# Substitutions in a minibinder for ribosomal protein eL31

The target is large ribosomal subunit protein eL31 from Gnathostomata.

Target sequence: MAPAKKGGEKKKGRSAINEVVTREYTINIHKRIHGVGFKKRAPRALKEIRKFAMKEMGTPDVRIDTRLNKAVWAKGIRNVPYRIRVRLSRKRNEDEDSPNKLYTLVTYVPVTTFKNLQTVNVDGN

Starting binder sequence: NKEIEELLERFQNKGLSSDEKWSLFEQSMKRMHRRAKSEAEKDQVFADAASAGLILLDIVEREEAEERRRGGGHHHQ

Modelled complex:
């Protein structure tokens, strides 16, 4: 609990684009695919997850972990999860021939409830 | 693998409607998933679905946008 409010709060928490960082987010899939035809819900959901990761991590190179693909596609193209907990990890690209030095890996975080889940940093601290 | 290559080629076929392309995609993914013998093979089917589905989504959205541009001809004469 933080009863004291810091005055003059600067926008803080955006890590430098070149930093390796990992954060967990809850993505509201339902809101992001509202109105999308049922035949393309899973592809659109995946597209929206990639867009979310690009926006949050600032990298154009976004890679989706196999378990996340499974969570999105397991019930077929038309039945997507309402919400999904993900871990976004910005990492150094080991391929020196790549035009991007950083990429973002999106992994699946299985949860039993989304209640009280917030965006958190995941580090060695 | 060959099934995915053939599917991607069919996505480019302008003689198929968007609904037909989505049906082909769905049928191919279901067939490959049913034939998968291990969890690793099932995971690969989901990876292929993610890749091919994004490609098809881009193609379909581009084609629909083109039709809206041409459909504006209804207002001429």
């Amino acid at each position: 609990m933080a009863p004291a409010k810091k005055g003059g709060e600067k926008k803080k928490g955006r890590s430098a684009i070149n930093e390796v960082v990992t954060r967990e987010y809850t993505i509201n899939i339902h809101k992001r695919i509202h109105g999308v035809g049922f035949k393309k819900r899973a592809p659109r959901a995946l597209k929206e997850i990639r867009k979310f990761a690009m926006k949050e991590m600032g990298t154009p190179d976004v890679r989706i972990d196999t378990r996340l693909n499974k969570a999105v596609w397991a019930k077929g193209i038309r039945n997507v999860p309402y919400r999904i907990r993900v871990r976004l990890s910005r990492k150094r690209n080991e391929d020196e021939d790549s035009p991007n030095k950083l990429y973002t890996l999106v992994t699946y975080v299985p949860v039993t409830t989304f209640k009280n889940l917030q965006t958190v940093n995941v580090d060695g601290n | 693998n060959k099934e995915i290559e053939e599917l991607l080629e069919r996505f480019q076929n302008k003689g198929l409607s968007s609904d037909e392309k989505w049906s082909l995609f769905e049928q191919s993914m279901k067939r490959m998933h049913r034939r998968a013998k291990s969890e690793a093979e099932k995971d690969q089917v989901f990876a292929d679905a993610a890749s091919a589905g994004l490609i098809l989504l881009d193609i379909v959205e581009r084609e629909e946008a083109e039709e809206r541009r041409r459909g504006g001809g209804h207002h001429h004469q």

All structures and outcomes here are model predictions, and none comes from an experiment.

## A47Y and L54Q

What happens when binder helix 3 takes A47Y and L54Q?

Prediction: The pair is expected to hurt. Binder L54 rests against target L46 and K47, A47 grazes target N69, and the mutant cannot be placed reliably. Polar glutamine may suit the leucine's site poorly, or tyrosine may be too large.

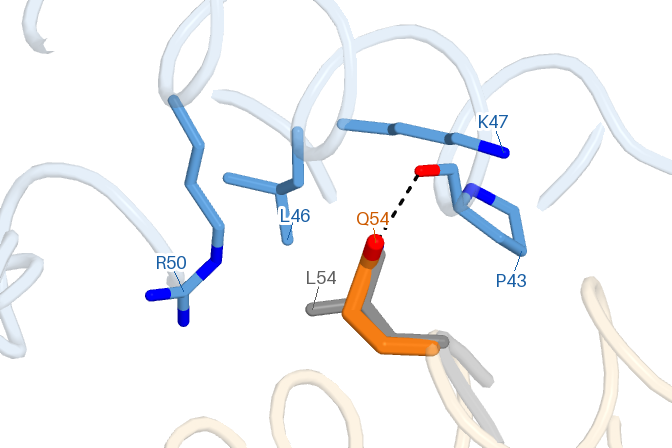
L54Q near target P43, L46, K47 and R50, with the old side chain gray, the new one orange and target residues blue. Here and below, any dashes link polar atoms that lie close in one sampled model; the text counts only contacts that most of the models share.

## E9K

Does reversing a charge in helix 1 with E9K matter?

Prediction: Essentially no change. Neither side chain keeps in touch with the target, and the starting binder remains the parent sequence.

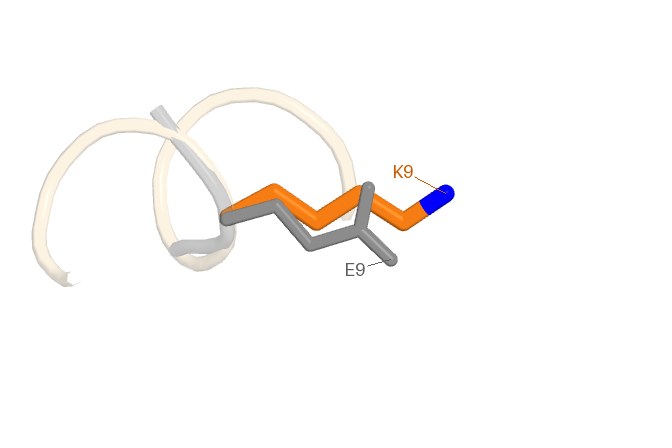
E9K, with no target residue close enough to draw.

## D19K

What about the charge reversal D19K in helix 2?

Prediction: The mutant ranks about level and is not kept. Binder D19 forms a salt bridge with target K39, while lysine finds no steady partner, so that bridge appears dispensable.

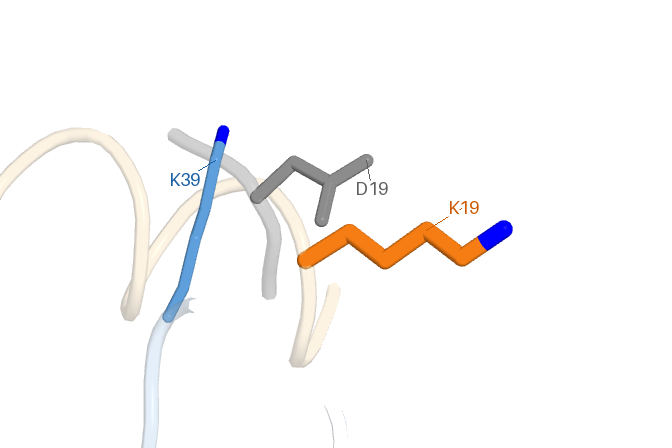
D19K beside target K39.

## E26Y and F46Y

How do two tyrosines, E26Y in helix 2 and F46Y in helix 3, fare?

Prediction: A large predicted gain, making this the parent sequence. Binder position 26 keeps target I77 but trades its salt bridge with R78 for contact with K39 and W73 and a hydrogen bond to the K39 backbone. Binder Y46 lies against target K70, W73 and A74, as phenylalanine does. This mutant alone cannot divide the credit.

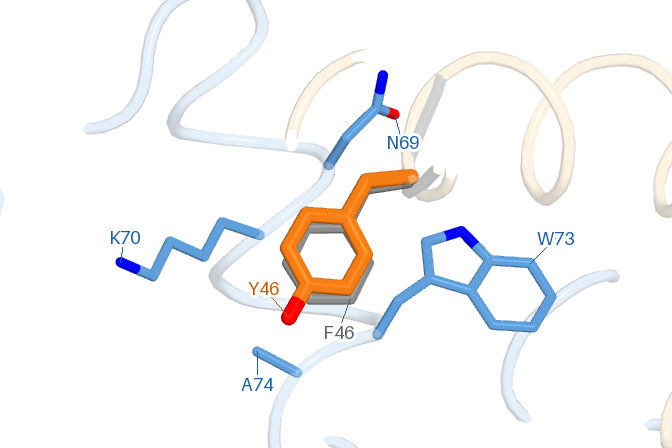
F46Y among target N69, K70, W73 and A74.

## M29Y and D43Y

What do M29Y in helix 2 and D43Y in helix 3 do?

Prediction: They are expected to help, and both are carried forward. Binder M29 has no lasting contact, whereas Y29 leans on target W73 and hydrogen-bonds to its backbone. Binder position 43 extends its reach from target T66 to R67 and K70. The rings probably add buried surface, since even lysine and arginine have nonpolar stems.

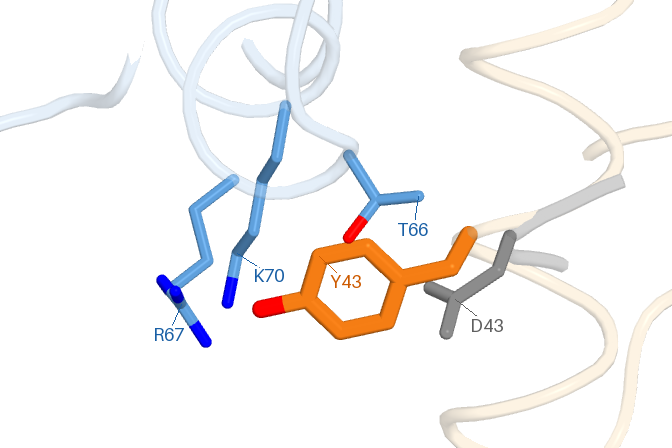
D43Y beside target T66, R67 and K70.

## W22F

What follows from a smaller ring in helix 2, W22F?

Prediction: Little difference, so W22 stays. Phenylalanine retains target K39 and K40 but loses P43. Binder Y26 also sheds contacts, perhaps offset as F25 reaches target I77 and L54 reaches target R50.

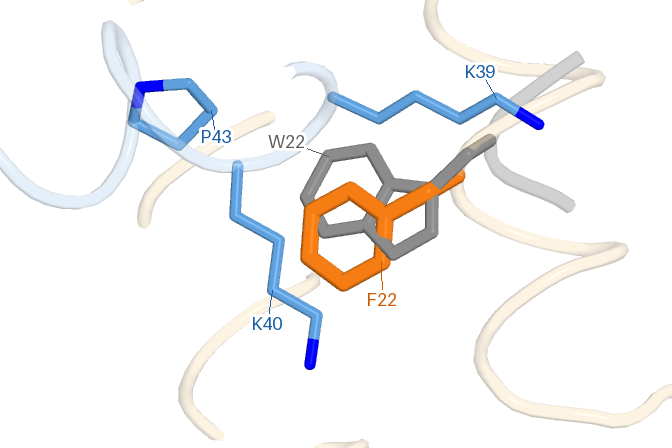
W22F near target K39, K40 and P43.

## E39S and V60L

How does helix 3 respond to E39S with V60L?

Prediction: A large predicted loss. Binder E39 and V60 only brush target K70 and K40, respectively, and neither replacement holds a contact. Binder Y26 also loses its hydrogen bond, but these changes hardly explain so steep a drop.

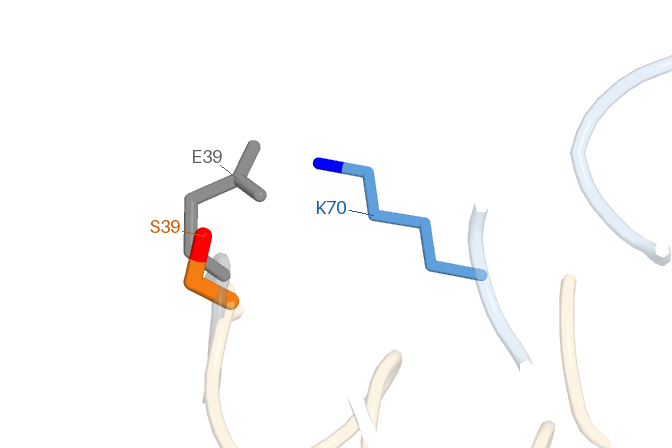
E39S beside target K70.

## D19Y and E39Q

What if D19Y accompanies E39Q?

Prediction: This is expected to hurt badly. Binder D19 and E39 lightly touch target K39 and K70, and the mutant has no dependable pose. Both mutants lacking E39 fare poorly, hinting that its charge matters, though neither isolates it.

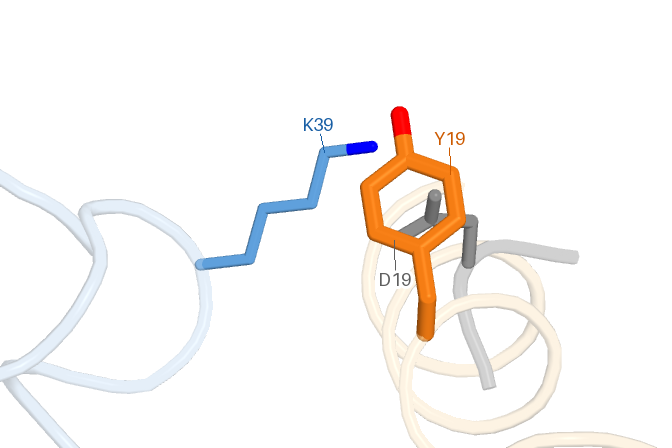
D19Y beside target K39.

## R35Q

Does removing a positive charge from helix 2 with R35Q have an effect?

Prediction: None to speak of, and R35 stays. Neither arginine nor glutamine engages the target steadily here.

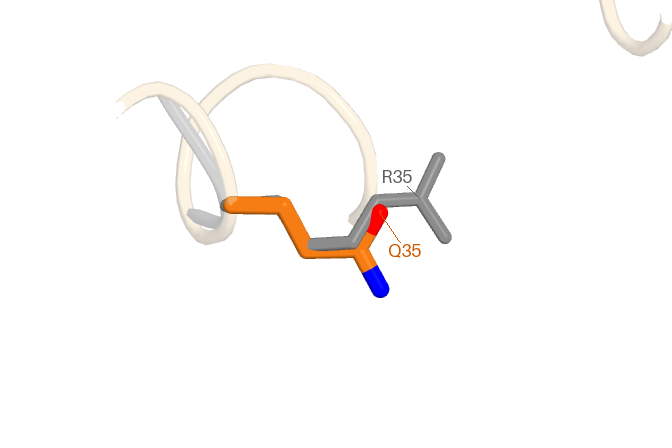
R35Q, with no target residue within drawing distance.

## F25I and L57V

How do the smaller, branched side chains of F25I and L57V perform?

Prediction: A heavy loss is predicted. Binder F25 in helix 2 meets target W73, and L57 in helix 3 covers target K40, P43, R44 and K47. The mutant's placement is uncertain, possibly because shorter side chains leave these patches unfilled.

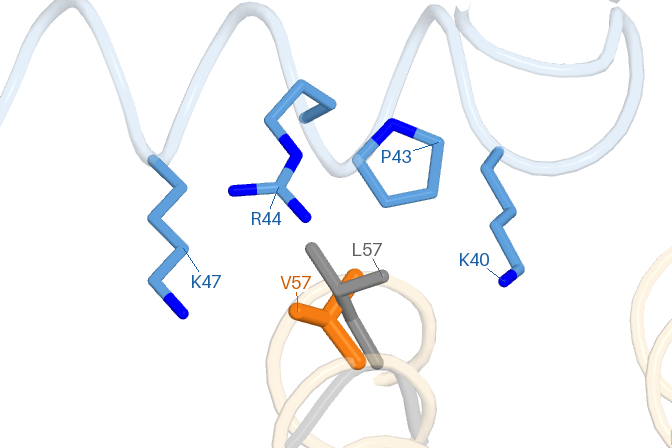
L57V laid onto the parent's pose, near target K40, P43, R44 and K47.

## L57W

What does extra bulk from L57W do?

Prediction: The result is roughly neutral, and L57 stays. Tryptophan covers the same target residues as leucine while helix 2 contacts shift, suggesting room for a ring but no net reward.

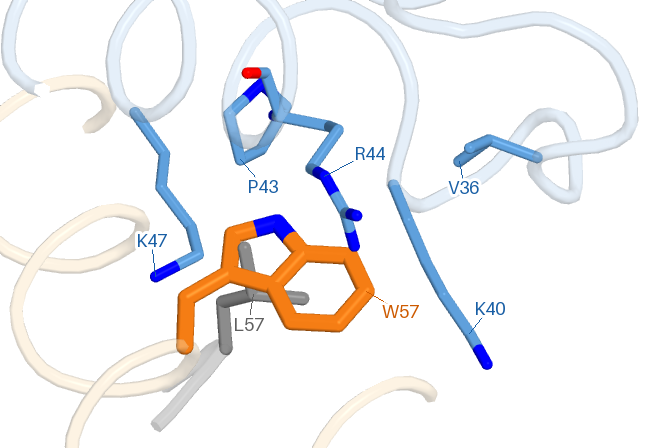
L57W among target V36, K40, P43, R44 and K47.

## Y26E

What happens when Y26E restores the starting glutamate?

Prediction: It is expected to help, and the mutant becomes the parent sequence. Binder position 26 gives up target K39 and W73, keeps I77 and regains the R78 salt bridge. Among other shifts, binder F25 picks up target P43 and I77. Charge pairing and better neighboring packing may outweigh the lost tyrosine contacts. This points to F46Y as the source of the earlier gain, although the background has since changed.

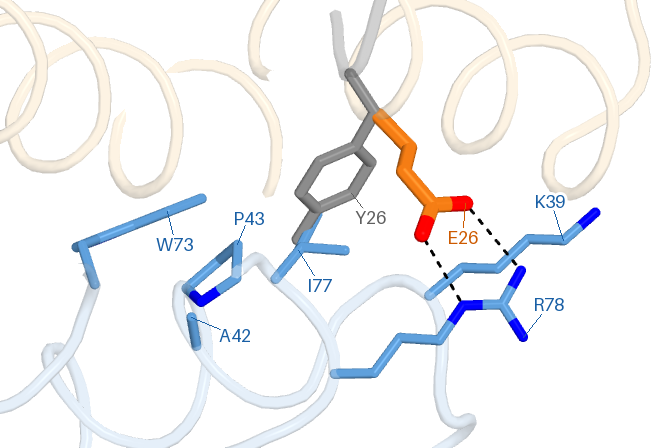
Y26E among target K39, A42, P43, W73, I77 and R78.

## E61D

Does shortening an acid in helix 3 with E61D matter?

Prediction: The ranking hardly moves, so E61 is retained. Both acids form a salt bridge with target K47, which seems to accept either length.

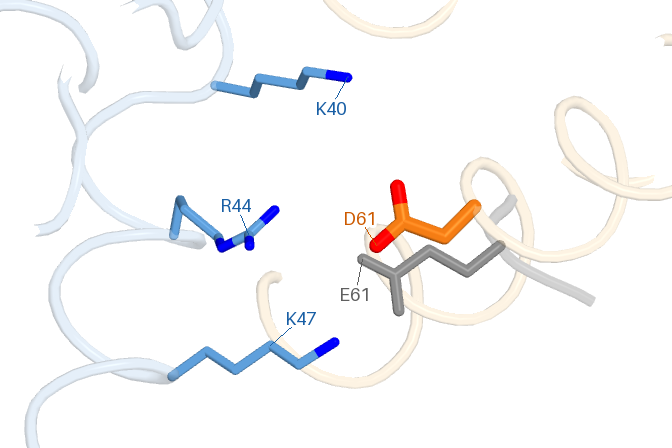
E61D near target K40, R44 and K47.

## E26S and A50V

What comes of combining E26S with A50V in helix 3?

Prediction: The combination is expected to hurt greatly. In the parent, binder E26 engages target I77 and R78, and A50 sits against target N69. No reliable pose emerges for the mutant. Serine cannot supply the salt bridge, and valine may crowd a tight spot.

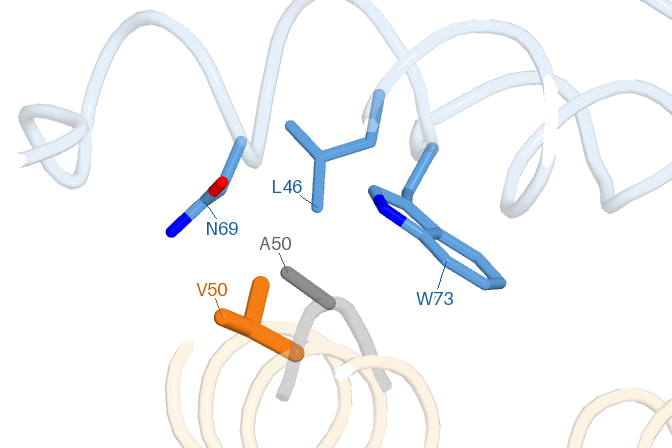
A50V near target L46, N69 and W73.

## F25I and E26Q

How do the adjacent substitutions F25I and E26Q fare?

Prediction: The predicted loss is large. Binder F25 contacts target P43, W73 and I77, while E26 pairs with target R78. The mutant cannot be positioned with confidence, plausibly for want of the ring, the charge or both.

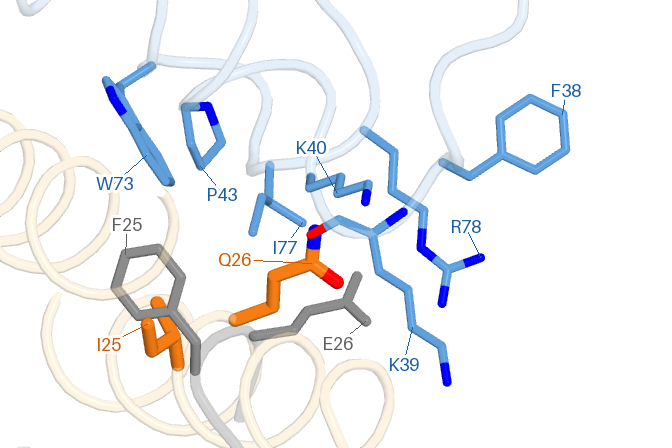
F25I and E26Q laid onto the parent's pose, near target residues including P43, W73, I77 and R78.

## Q27N

What does a shorter amide in helix 2, Q27N, change?

Prediction: Very little, and it is not adopted. Neither residue has a persistent partner on the target.

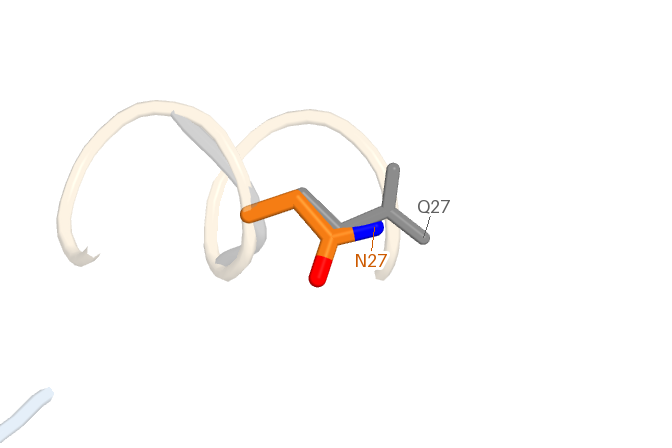
Q27N, with no target residue near enough to show.

## E26I and H33M

What if helix 2 becomes more hydrophobic through E26I and H33M?

Prediction: A steep predicted loss. Binder I26 touches target K39 and I77 but cannot bridge to R78, and M33 loses histidine's faint contact with target A74. The bridge from binder E39 to target K70 also goes. This fits a preference for glutamate at 26, though H33M may contribute.

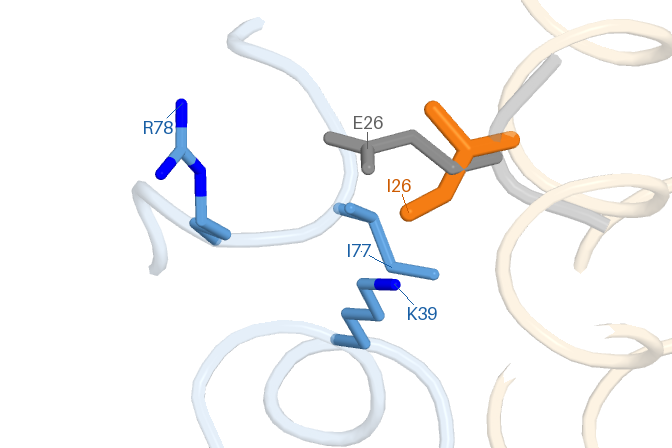
E26I beside target K39, I77 and R78.

## S23E and F25W

How does helix 2 take S23E with F25W?

Prediction: These substitutions are expected to hurt considerably. Binder position 23 turns its hydrogen bond with target K39 into a salt bridge, while binder D19 loses its own. Binder W25 keeps target W73 and I77 but misses P43. Tryptophan may fit poorly, but with new salt bridges also appearing in helix 3, the contacts give no clear explanation.

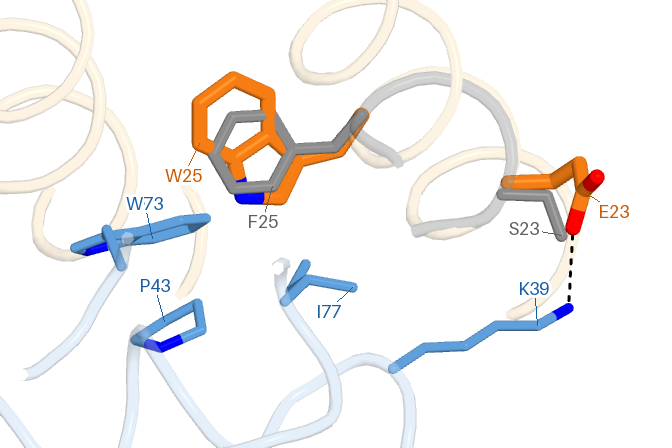
S23E and F25W near target K39, P43, W73 and I77.

## A47E and L57F

What is the effect of A47E with L57F?

Prediction: A predicted loss. Binder position 47 moves from skimming target N69 to resting on T66, and F57 keeps leucine's partners, target P43, R44 and K47. Binder A50 loses target N69 and binder L54 loses target L46, so helix 3 may sit less snugly.

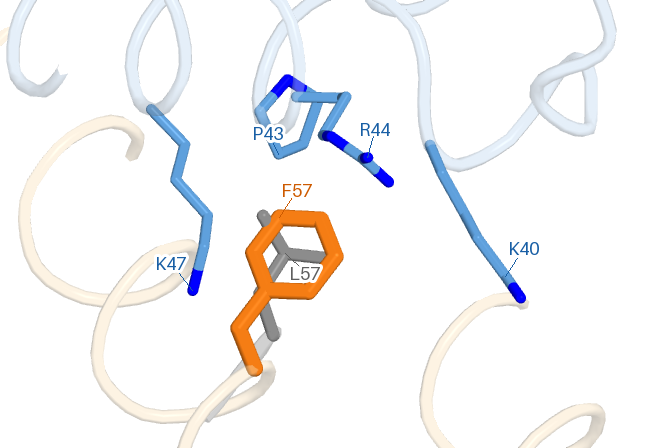
L57F among target K40, P43, R44 and K47.

## M29Y, D43Y and F46Y together

Which sequence ranks highest overall?

The best design carries M29Y, D43Y and F46Y, with position 26 back at glutamate. It shows a large predicted gain over the start, and its interface is modelled with confidence.

Final sequence: NKEIEELLERFQNKGLSSDEKWSLFEQSYKRMHRRAKSEAEKYQVYADAASAGLILLDIVEREEAEERRRGGGHHHQ

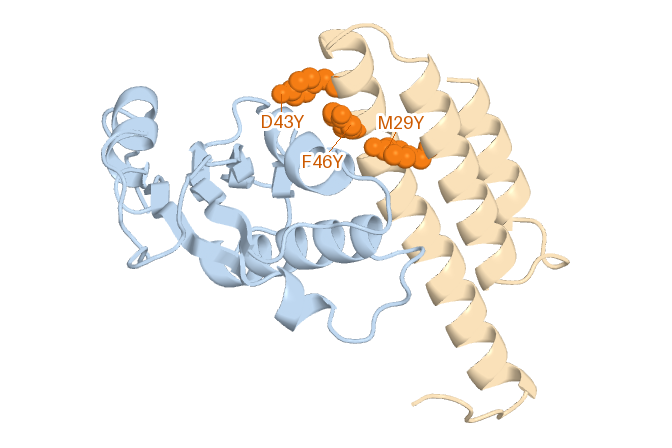
The final complex, with the target pale blue, the binder pale orange and side chains that differ from the start as orange spheres.

## What does eL31 want from a binder?

The predictions favor aromatic side chains around target W73 and its helix: binder F25, Y29, Y43 and Y46. The tyrosines each arrive in paired substitutions, so their individual worth is uncertain. Small A49 and A50 sit alongside, while binder L54 and L57 give nonpolar cover to the target helix spanning P43 to R50. Binder position 57 tolerates tryptophan, and position 22 accepts tryptophan or phenylalanine.

They also favor well-placed acids, most clearly binder E26 facing target R78, and probably binder E39 facing target K70. Either acid serves at binder position 61, and the D19 bridge seems optional.

The combinations to avoid are those that replace F25, remove the charge at 39, put serine, glutamine or isoleucine at 26, make L54 polar, or enlarge A47 or A50 in the binder, although each warning rests on double mutants. The substitutions at binder positions 9, 27 and 35, which lack steady target contacts, make little predicted difference.